# Fitting an antibody Fv to a HigA-family antidote protein

This site posed a problem of mixed chemistry: nonpolar side chains lay among glutamates and arginines, so a binder had to cover greasy surface without burying charges unpartnered. The target was a bacterial addiction module antidote protein of the HigA family.

Target sequence: MRMHNPPHPGEIIREFCIAPLNLSVTEAADALGVTRKTLSTLLNGRSGISPEMALRLSKVFGRTPEGWLRLQLQFDLWKTQQSVDIRKLKRVEANV

Starting design: VH: QITLKESGPTLVKPTQTLTLTCTVSGFSVSSAVLHWIRQPPGKALEWLGVILRSGRPTYNAAFMSRLTITKDNSKNQVVLTMNNMDPVDTATYYCARALGIRVLHGYWGQGTLVTVSS VL: DIQMTQSPSSLSASVGDRVTITCKASQDIYEDLAWYQQKPGKAPKLLIYDNSKRLTGVPDRFSGSGYGTDFTFTISSLQPEDIATYFCQQNDFLSYTFGQGTKLEIK

A model of the two together, with the target as the first chain:
């Protein structure tokens, strides 16, 4: 099911993982085994969820690594669609 | 005690706009993540959308052209607006509060049945 | 979308019986499954989250087990107040899908 204008994954991490558990950014970064700068960059929307971060988020906060990556996929696809025009492209047809 | 209560019309004619209000008690909508979910009679629940603490909504793609979710922090309310109602939209509508990543719908309102018929 | 298939669609049991309900997911959802109880005319009530963890105040006769695609909800000794429809929910991101439910009746 596709989301319209999805939030950046960093916002989801803040809203669903960090805030409900009353964690500081430093405490969350320590739990994830990353630097505070690495996590803060993700939370502020300056970076995305890598496959490695998806594994860390899955272990520490739950959900599947695939689920975390799908969240990133939905955000990236939506954002790219706002700036890229593919309507002039044509399907390459197969000879039958 | 945490409570959520849906209110609004129980009968709507086809093509009309539905407006439902979720009034909450025991917590502030400014500090909560709230979902709208519906259940057609005899059918499975359907997720409609969510509104974040910031007031940013996100919608199920199947409904997004017709949905608006907003909140009013001063009245402690979340509002669902759904345009162009059709008889297939007949359902009980619920608001629900997320408790975190593992408990998405921990507290539910009682629900309100909305019938769409001429 | 991740499809959730429950079985049976309904069942009758006697007070004191062990009751078992299953959910199958169309793809691996690990332990990301919740179980709800819904009594007639009432909102759903969350019983089990993360497959096997009871929400505070839920009696320990209710339990969940499984992993991946096959999940089981159990009532160890059925009580009269347990008459309800029970359903599962997978809650992997962006795919919040619910099972169709199992109606539980007392013989």
């Amino acid at each position: 099911m596709r989301m319209h204008n999805p939030p950046h994954p960093g916002e989801i991490i803040r809203e669903f993982c960090i805030a409900p558990l009353n964690l500081s950014v430093t405490e969350a970064a320590d739990a994830l085994g990353v630097t505070r700068k690495t996590l803060s960059t993700l939370l502020n929307g300056r970076s995305g969820i890598s496959p490695e971060m998806a594994l860390r988020l899955s272990k520490v906060f739950g959900r599947t690594p695939e689920g975390w990556l799908r969240l990133q996929l939905q955000f990236d696809l939506w954002k790219t669609q706002q700036s890229v025009d593919i309507r002039k492209l044509k399907r390459v047809e197969a000879n039958v | 005690q945490i409570t959520l209560k849906e209110s609004g019309p129980t009968l709507v004619k086809p093509t009309q706009t539905l407006t439902l209000t979720c009034t909450v008690s025991g917590f502030s909508v400014s500090s909560a993540v709230l979902h709208w979910i519906r259940q057609p009679p005899g059918k499975a629940l359907e997720w409609l959308g969510v509104i974040l603490r910031s007031g940013r909504p996100t919608y199920n793609a199947a409904f997004m052209s017709r949905l608006t979710i907003t909140k009013d922090n001063s009245k402690n309310q979340v509002v669902l607006t759904m345009n162009n109602m059709d008889p297939v939209d007949t359902a009980t509508y619920y608001c629900a509060r997320a408790l975190g990543i593992r408990v998405l719908h921990g507290y539910w309102g009682q629900g309100t049945l909305v019938t769409v018929s001429s | 979308d991740i499809q959730m298939t429950q079985s049976p669609s309904s069942l009758s049991a006697s007070v004191g019986d062990r009751v078992t309900i299953t959910c199958k997911a169309s793809q691996d959802i690990y332990e990301d499954l919740a179980w709800y109880q819904q009594k007639p005319g009432k909102a759903p009530k969350l019983l089990i989250y993360d497959n096997s963890k009871r929400l505070t105040g839920v009696p320990d006769r209710f339990s969940g087990s499984g992993y991946g695609t096959d999940f089981t909800f159990t009532i160890s000794s059925l009580q009269p107040e347990d008459i309800a429809t029970y359903f599962c929910q997978q809650n992997d991101f962006l795919s919040y899908t619910f099972g169709q439910g199992t109606k539980l009746e007392i013989k």

All structures and binding outcomes here were computed, not measured. Residues are numbered sequentially along each chain, without an antibody numbering scheme.

In the starting model, the heavy chain's CDR-H2 loop lay against target P7, E11 and E15, while CDR-H3 reached target F16, C17 and R63. The light chain met target R63 and the following helix. This was the first working design.

## 1. Light F93Q

Light F93, in CDR-L3, rested against target I12, R63, G67 and W68. With glutamine there, predicted binding was far weaker. The complex could not be modelled reliably, but a polar amide plausibly made a poor substitute for the ring in these surroundings.

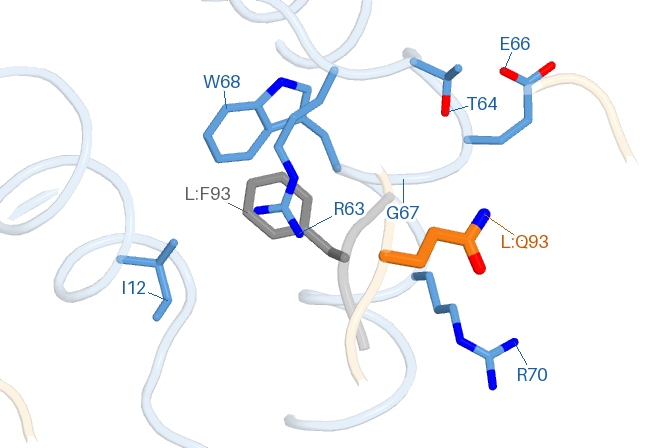
Light F93Q, old side chain gray and new orange, with target residues including I12, R63 and W68 in blue. In every panel, a dashed line is a polar contact in that particular model; only those that persist from model to model count as bonds in the text.

## 2. Heavy R102K

Heavy R102, in CDR-H3, grazed target F61, G62 and R63. Lysine was predicted to diminish binding. It kept the positive charge but brushed only target F61, so arginine's reach may have mattered, though such faint contacts explain little.

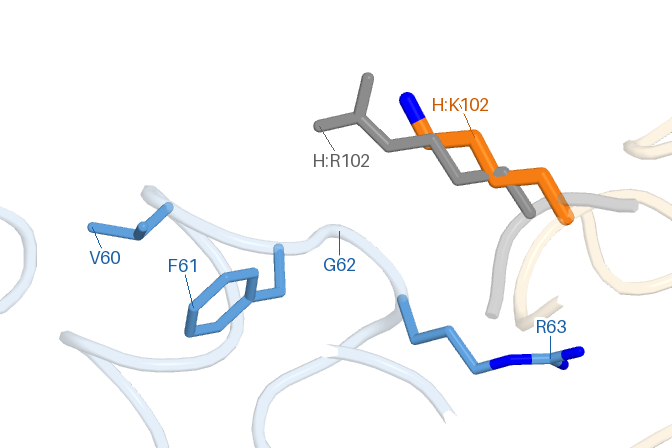
Heavy R102K beside target F61, G62 and R63.

## 3. Heavy R56M and light Q27Y

Heavy R56, in CDR-H2, hydrogen-bonded to the backbone of target N5 and P6 and leaned on P7; light Q27 had no lasting contact. The variant was predicted to bind worse. No dependable pose emerged, but methionine cannot donate those hydrogen bonds, which was one possible cause.

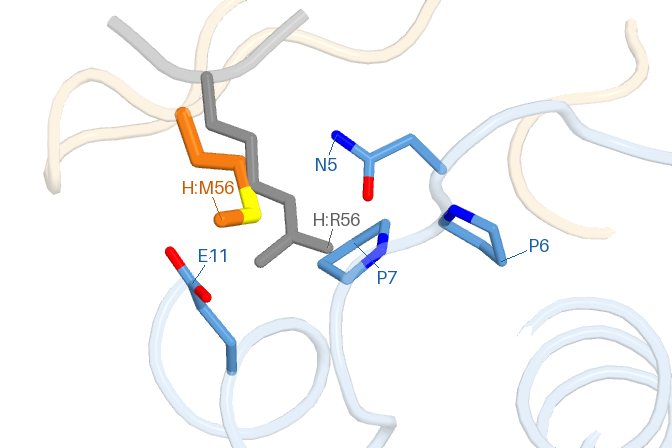
Heavy R56M with target N5, P6, P7 and E11.

## 4. Light N91Y

Light N91, in CDR-L3, hydrogen-bonded to target R63 through both backbone and side chain. Tyrosine brought a predicted loss. It scarcely met R63, and heavy I101 lost its backbone bond to target F16, although light Y30 gained a hydrogen bond to target R70. The larger ring may have unsettled both CDR3 loops.

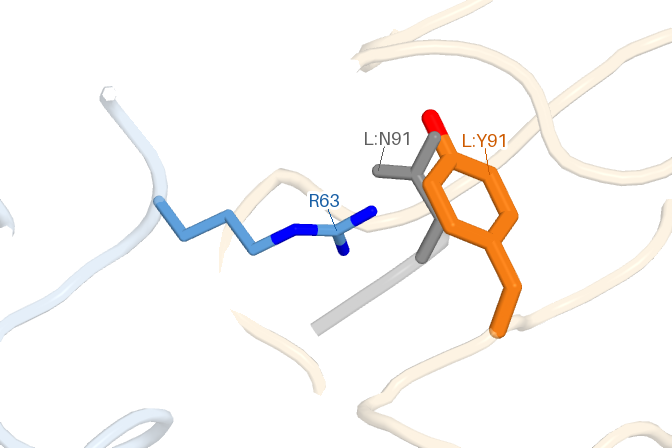
Light N91Y next to target R63.

## 5. Heavy G100N and light F93Q

Heavy G100 skimmed target F16 and P20, while light F93 covered the patch around target I12 and W68. Changing both was predicted to diminish binding greatly, and left no trustworthy pose. Light F93Q alone had done likewise, so the asparagine's effect could not be read.

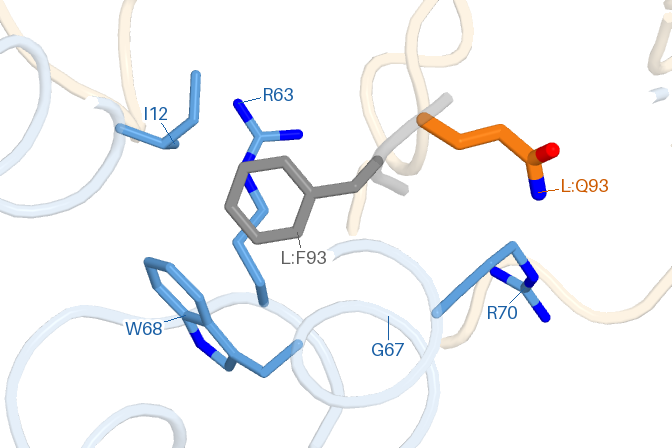
Light F93Q among target I12, R63, G67, W68 and R70.

## 6. Heavy R56N, T58D and I101L, with light D50R

Heavy R56 and T58 flanked target P7. Heavy I101 packed against target F16, C17 and R63, its backbone bonding to F16 and R63, while light D50 made no consistent contact. Predicted binding was much weaker. Without a reliable structure, reshaped packing could not be separated from the altered charges.

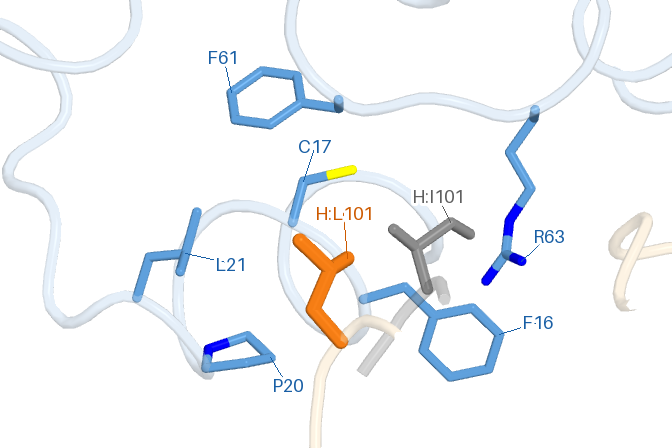
Heavy I101L with target residues including F16, C17 and R63.

## 7. Heavy L52F and light D92L

Heavy L52, in CDR-H2, touched target P7, E11 and E15, and light D92, in CDR-L3, formed a salt bridge with target R70. The pair was predicted to boost binding, and both changes entered the working design.

Heavy F52 additionally reached target F16, and light L92 lay against target R70. Light Y30 and E31 gained packing, while heavy R56 and light N91 gave up some hydrogen bonding. Broader nonpolar contact probably outweighed the polar losses, though neither change was isolated.

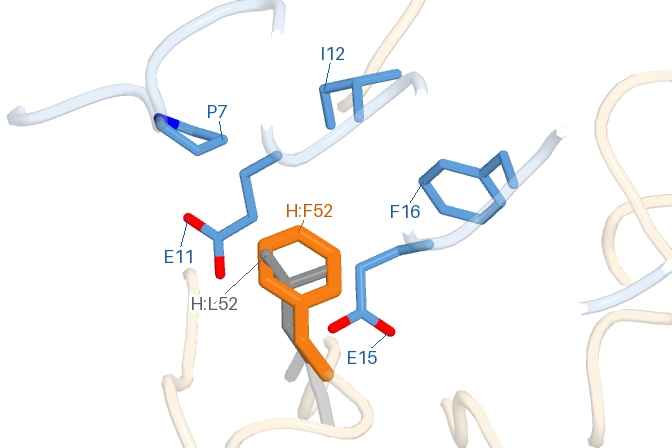
Heavy L52F with target P7, E11, I12, E15 and F16.

## 8. Heavy L99V and light N91K

Heavy L99 brushed target P20, and the backbone of light N91 bonded to target R63. This variant was predicted to bind more weakly. Valine still brushed P20, but lysine lost the R63 bond, and heavy L104 came off target F16. These losses may have reflected shifted loops rather than either side chain's chemistry alone.

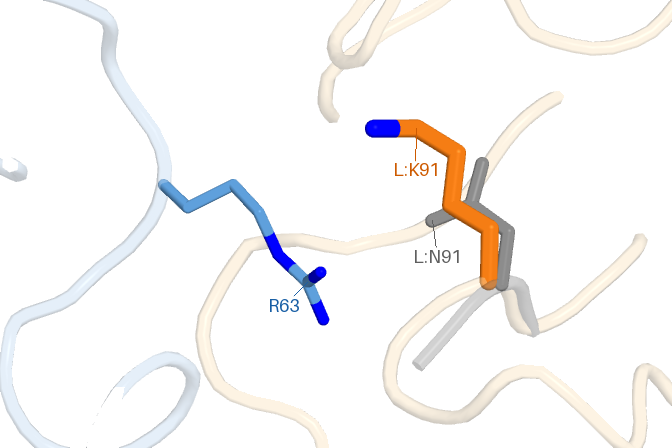
Light N91K beside target R63.

## 9. Heavy S54E and G100A, with light D28P and D32F

Heavy S54 bonded through its backbone to target E15, heavy G100 skimmed target F16 and P20, and light D28 had no regular partner. Light D32 was salt-bridged to target R63. The result was a large predicted loss, with no credible pose. Removing R63's counter-charge and placing an acid near E15 were both plausible causes.

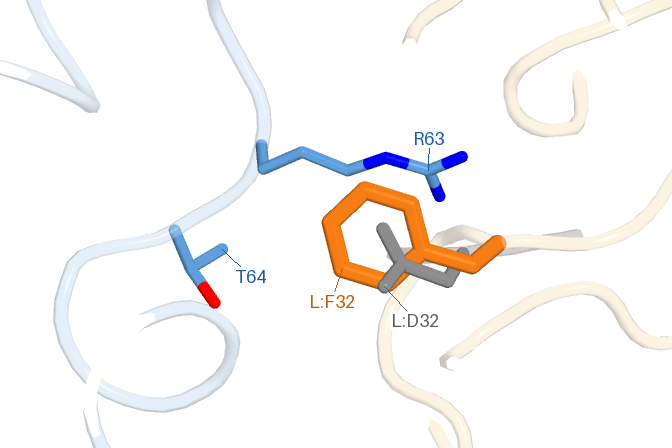
Light D32F with target R63 and T64.

## 10. Heavy G100M

Heavy G100, in CDR-H3, made only glancing contact with target F16 and P20. Methionine left predicted binding about the same and was not kept. It also grazed target L21 but packed firmly on nothing, suggesting spare room with little to grip.

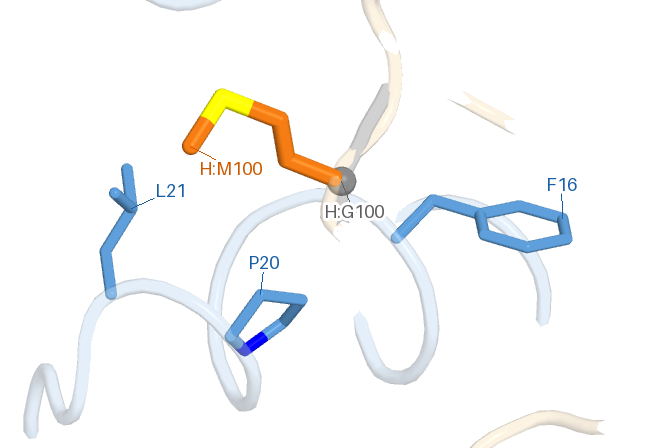
Heavy G100M near target F16, P20 and L21.

## 11. Heavy A98L

Heavy A98, at the start of CDR-H3, only just reached target F16. The leucine variant was predicted to bind more tightly and became the working design. Leucine packed against the F16 ring, while heavy V33 lost that contact. The longer nonpolar side chain probably filled space that alanine had left open.

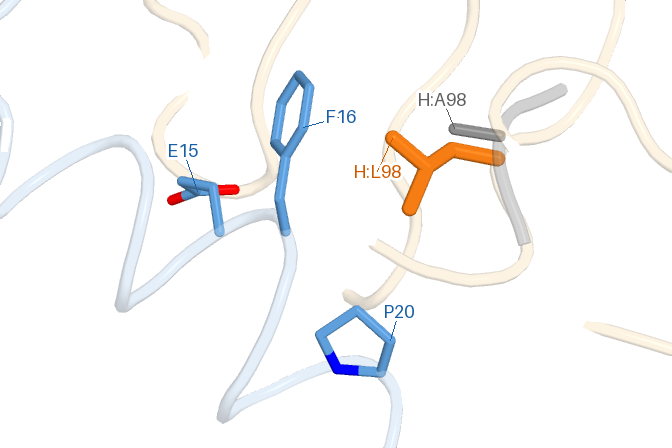
Heavy A98L with target E15, F16 and P20.

## 12. Light Q27F, Y30T, N91E and L94W

In the working design, light Q27 hydrogen-bonded to target R70 and light N91 to target R63. Light Y30 covered target T64, E66 and G67, and light L94 touched target M3, P7 and I12. Replacing all four made predicted binding far weaker.

Locally, light E91 gained a salt bridge to target R63 and light W94 spread onto target P6 and L71, though light T30 reached only target T64. Elsewhere, heavy I101 lost its bond to target R63 and heavy L104 left target F16. The new contacts may have come at CDR-H3's expense.

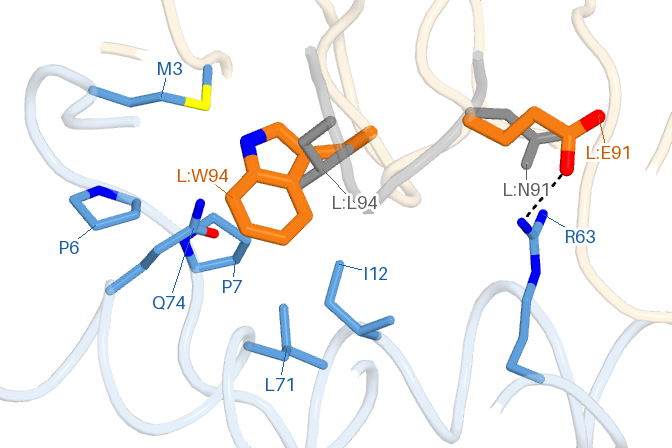
Light L94W and N91E with target residues including M3, P6, R63 and L71.

## 13. Light F93Q

Light F93 now touched target L71 as well as I12, R63, G67 and W68. In this background, glutamine was predicted to diminish binding. It left that patch for target Q74, and light L94 lost target I12, so uncovered nonpolar surface was a likely cost.

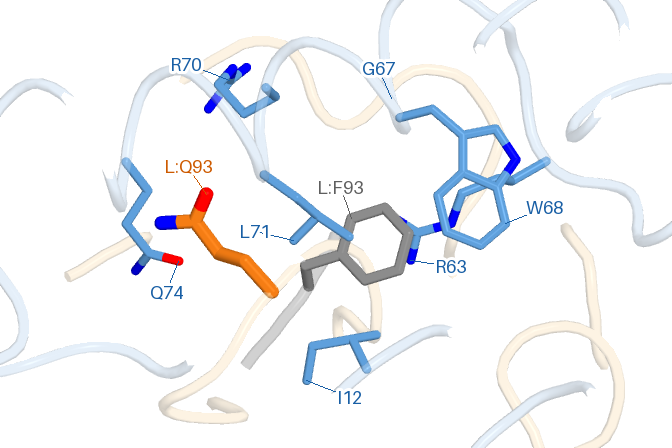
Light F93Q with target residues including I12, W68, L71 and Q74.

## 14. Heavy L98A, with light E31D, F93Q and L94F

Heavy L98 rested on target F16 and light E31 on target T64, while light F93 and L94 shared the surface around target I12. The combination was predicted to bind worse.

Light Q93 hydrogen-bonded to target R70, and light F94 added target L71 and a backbone bond to target Q74. However, light D31 hardly reached target T64, and contacts with target R63 thinned. Those losses or the smaller heavy A98 could have contributed.

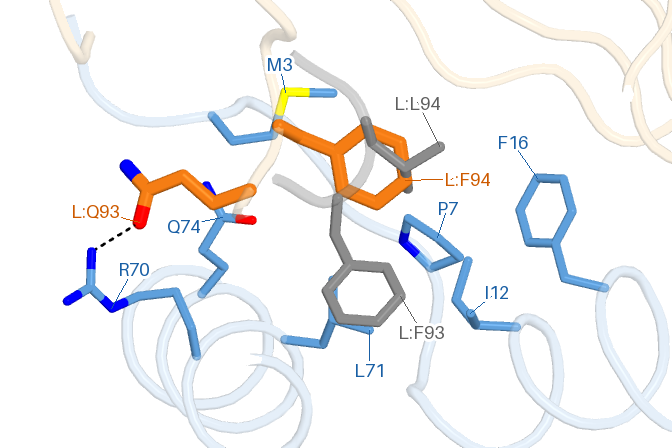
Light L94F and F93Q with target residues including I12, R70, L71 and Q74.

## 15. Heavy R53E and G100T, with light L92F and L94I

Heavy R53 held target E15 through a salt bridge and hydrogen bonds, and heavy G100 lay loosely by target F16. Light L92 touched target R70, and light L94 target M3, P7 and I12. A large predicted loss followed.

Heavy E53 put a negative charge beside target E15, making repulsion a likely contributor. Light F92 broadened its contacts, but light I94 traded target P7 and I12 for F16, so the cause was not isolated.

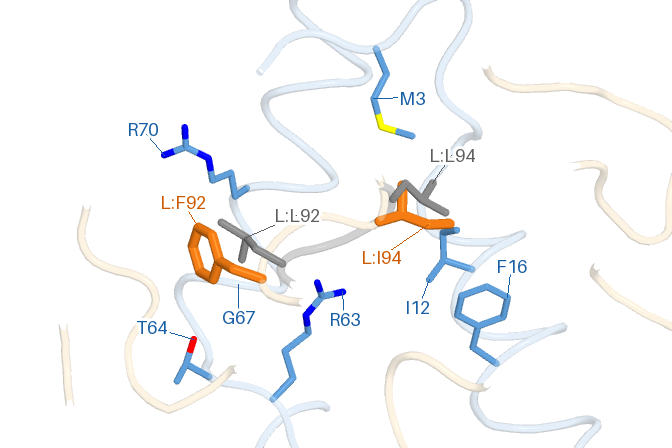
Light L94I and L92F with target residues including M3, F16, G67 and R70.

## 16. Heavy F52L, T58H, L98A and G100N

Heavy F52 and L98 both pressed on target F16, whereas heavy T58 and G100 made only marginal contacts. Predicted binding was essentially unchanged, and the working design stood. Heavy L52 lost target P7 and heavy A98 scarcely met target F16, but heavy H58 packed against target M3 and heavy N100 against target P20. Gains and losses may have cancelled.

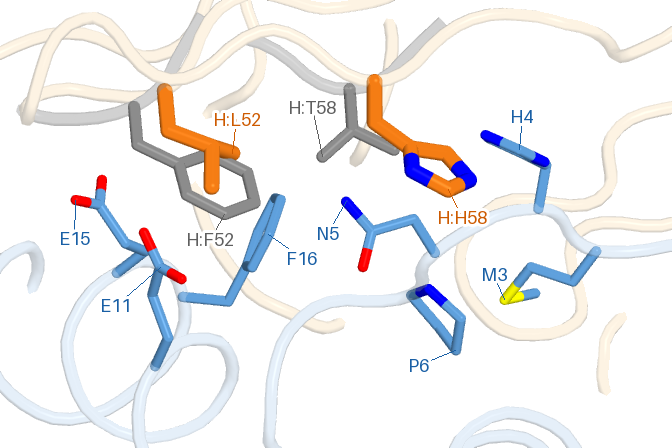
Heavy F52L and T58H with target residues including M3, E11, E15 and F16.

## 17. Heavy H105I

Heavy H105, in CDR-H3, had no persistent contact with the target. With isoleucine, the variant was predicted to bind far more weakly. The new residue made no steady contact either, yet heavy I101 lost its backbone bonds to target F16 and R63 and its packing on R63. Histidine may have supported the loop's shape from behind.

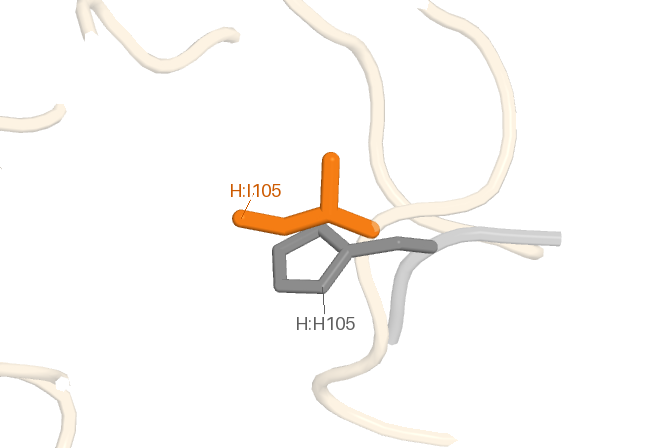
Heavy H105I, with no target residue near enough to draw.

## 18. Light Y30F, N91K, F93Q and L94F

Light Y30 lay over target T64, E66 and G67, light N91 bonded to target R63, and light F93 and L94 both contacted target I12. Predicted binding was stronger, and all four changes were kept.

Light F30 and Q93 packed against target R70, and light K91 retained the backbone bond to target R63. Light F94 covered target M3, P7 and I12, its backbone bonding to Q74. Light L92 gained a backbone bond to target R63 as heavy I101 lost its own.

CDR-L3 seemed to have resettled as a unit. Variant 14 had shared light F93Q and L94F, so that pair did not guarantee a gain, and no single change could be credited.

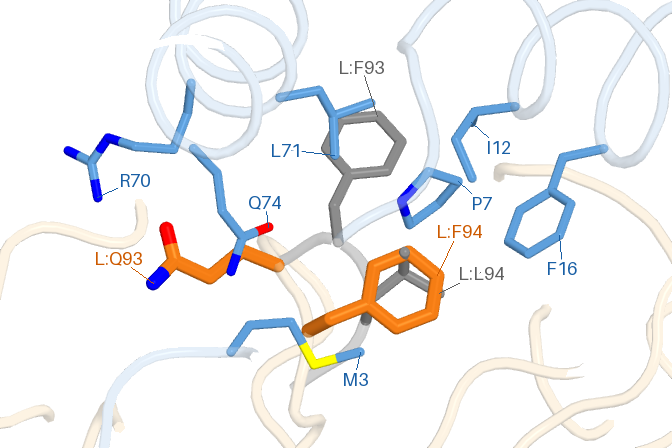
Light L94F and F93Q with target residues including M3, P7, I12, R70 and Q74.

## The final design

Variant 18 was the best overall, carrying heavy L52F and A98L with light Y30F, N91K, D92L, F93Q and L94F. It was predicted to bind far better than the starting design, with a confidently modelled interface.

Final sequence: VH: QITLKESGPTLVKPTQTLTLTCTVSGFSVSSAVLHWIRQPPGKALEWLGVIFRSGRPTYNAAFMSRLTITKDNSKNQVVLTMNNMDPVDTATYYCARLLGIRVLHGYWGQGTLVTVSS VL: DIQMTQSPSSLSASVGDRVTITCKASQDIFEDLAWYQQKPGKAPKLLIYDNSKRLTGVPDRFSGSGYGTDFTFTISSLQPEDIATYFCQQKLQFSYTFGQGTKLEIK

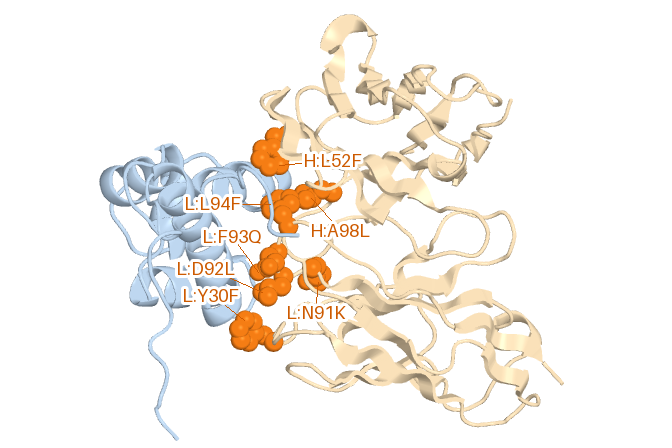
The final complex, target pale blue and binder pale orange, with side chains that differ from the start as orange spheres.

## What this target wants from a binder

The predictions favored nonpolar side chains around target F16, supplied by heavy F52, L98, I101 and L104; only L98 was shown to help by itself. They also favored keeping charged partners: heavy R53 for target E15, heavy R56 for target E11 and the nearby backbone, and light D32 for target R63. Variants replacing these all gave predicted losses, though each carried other changes.

On the light chain, the favored arrangement packed F30, L92 and Q93 around target R70 and set aromatic F94 against target M3, P7 and I12. Light K91 and Q93 featured in a predicted gain only within that combination.

The predictions argued against removing the light F93 ring alone, putting tyrosine at light 91, or facing target E15 with an acid. They also favored keeping heavy R102 and H105, despite how little either touched the target.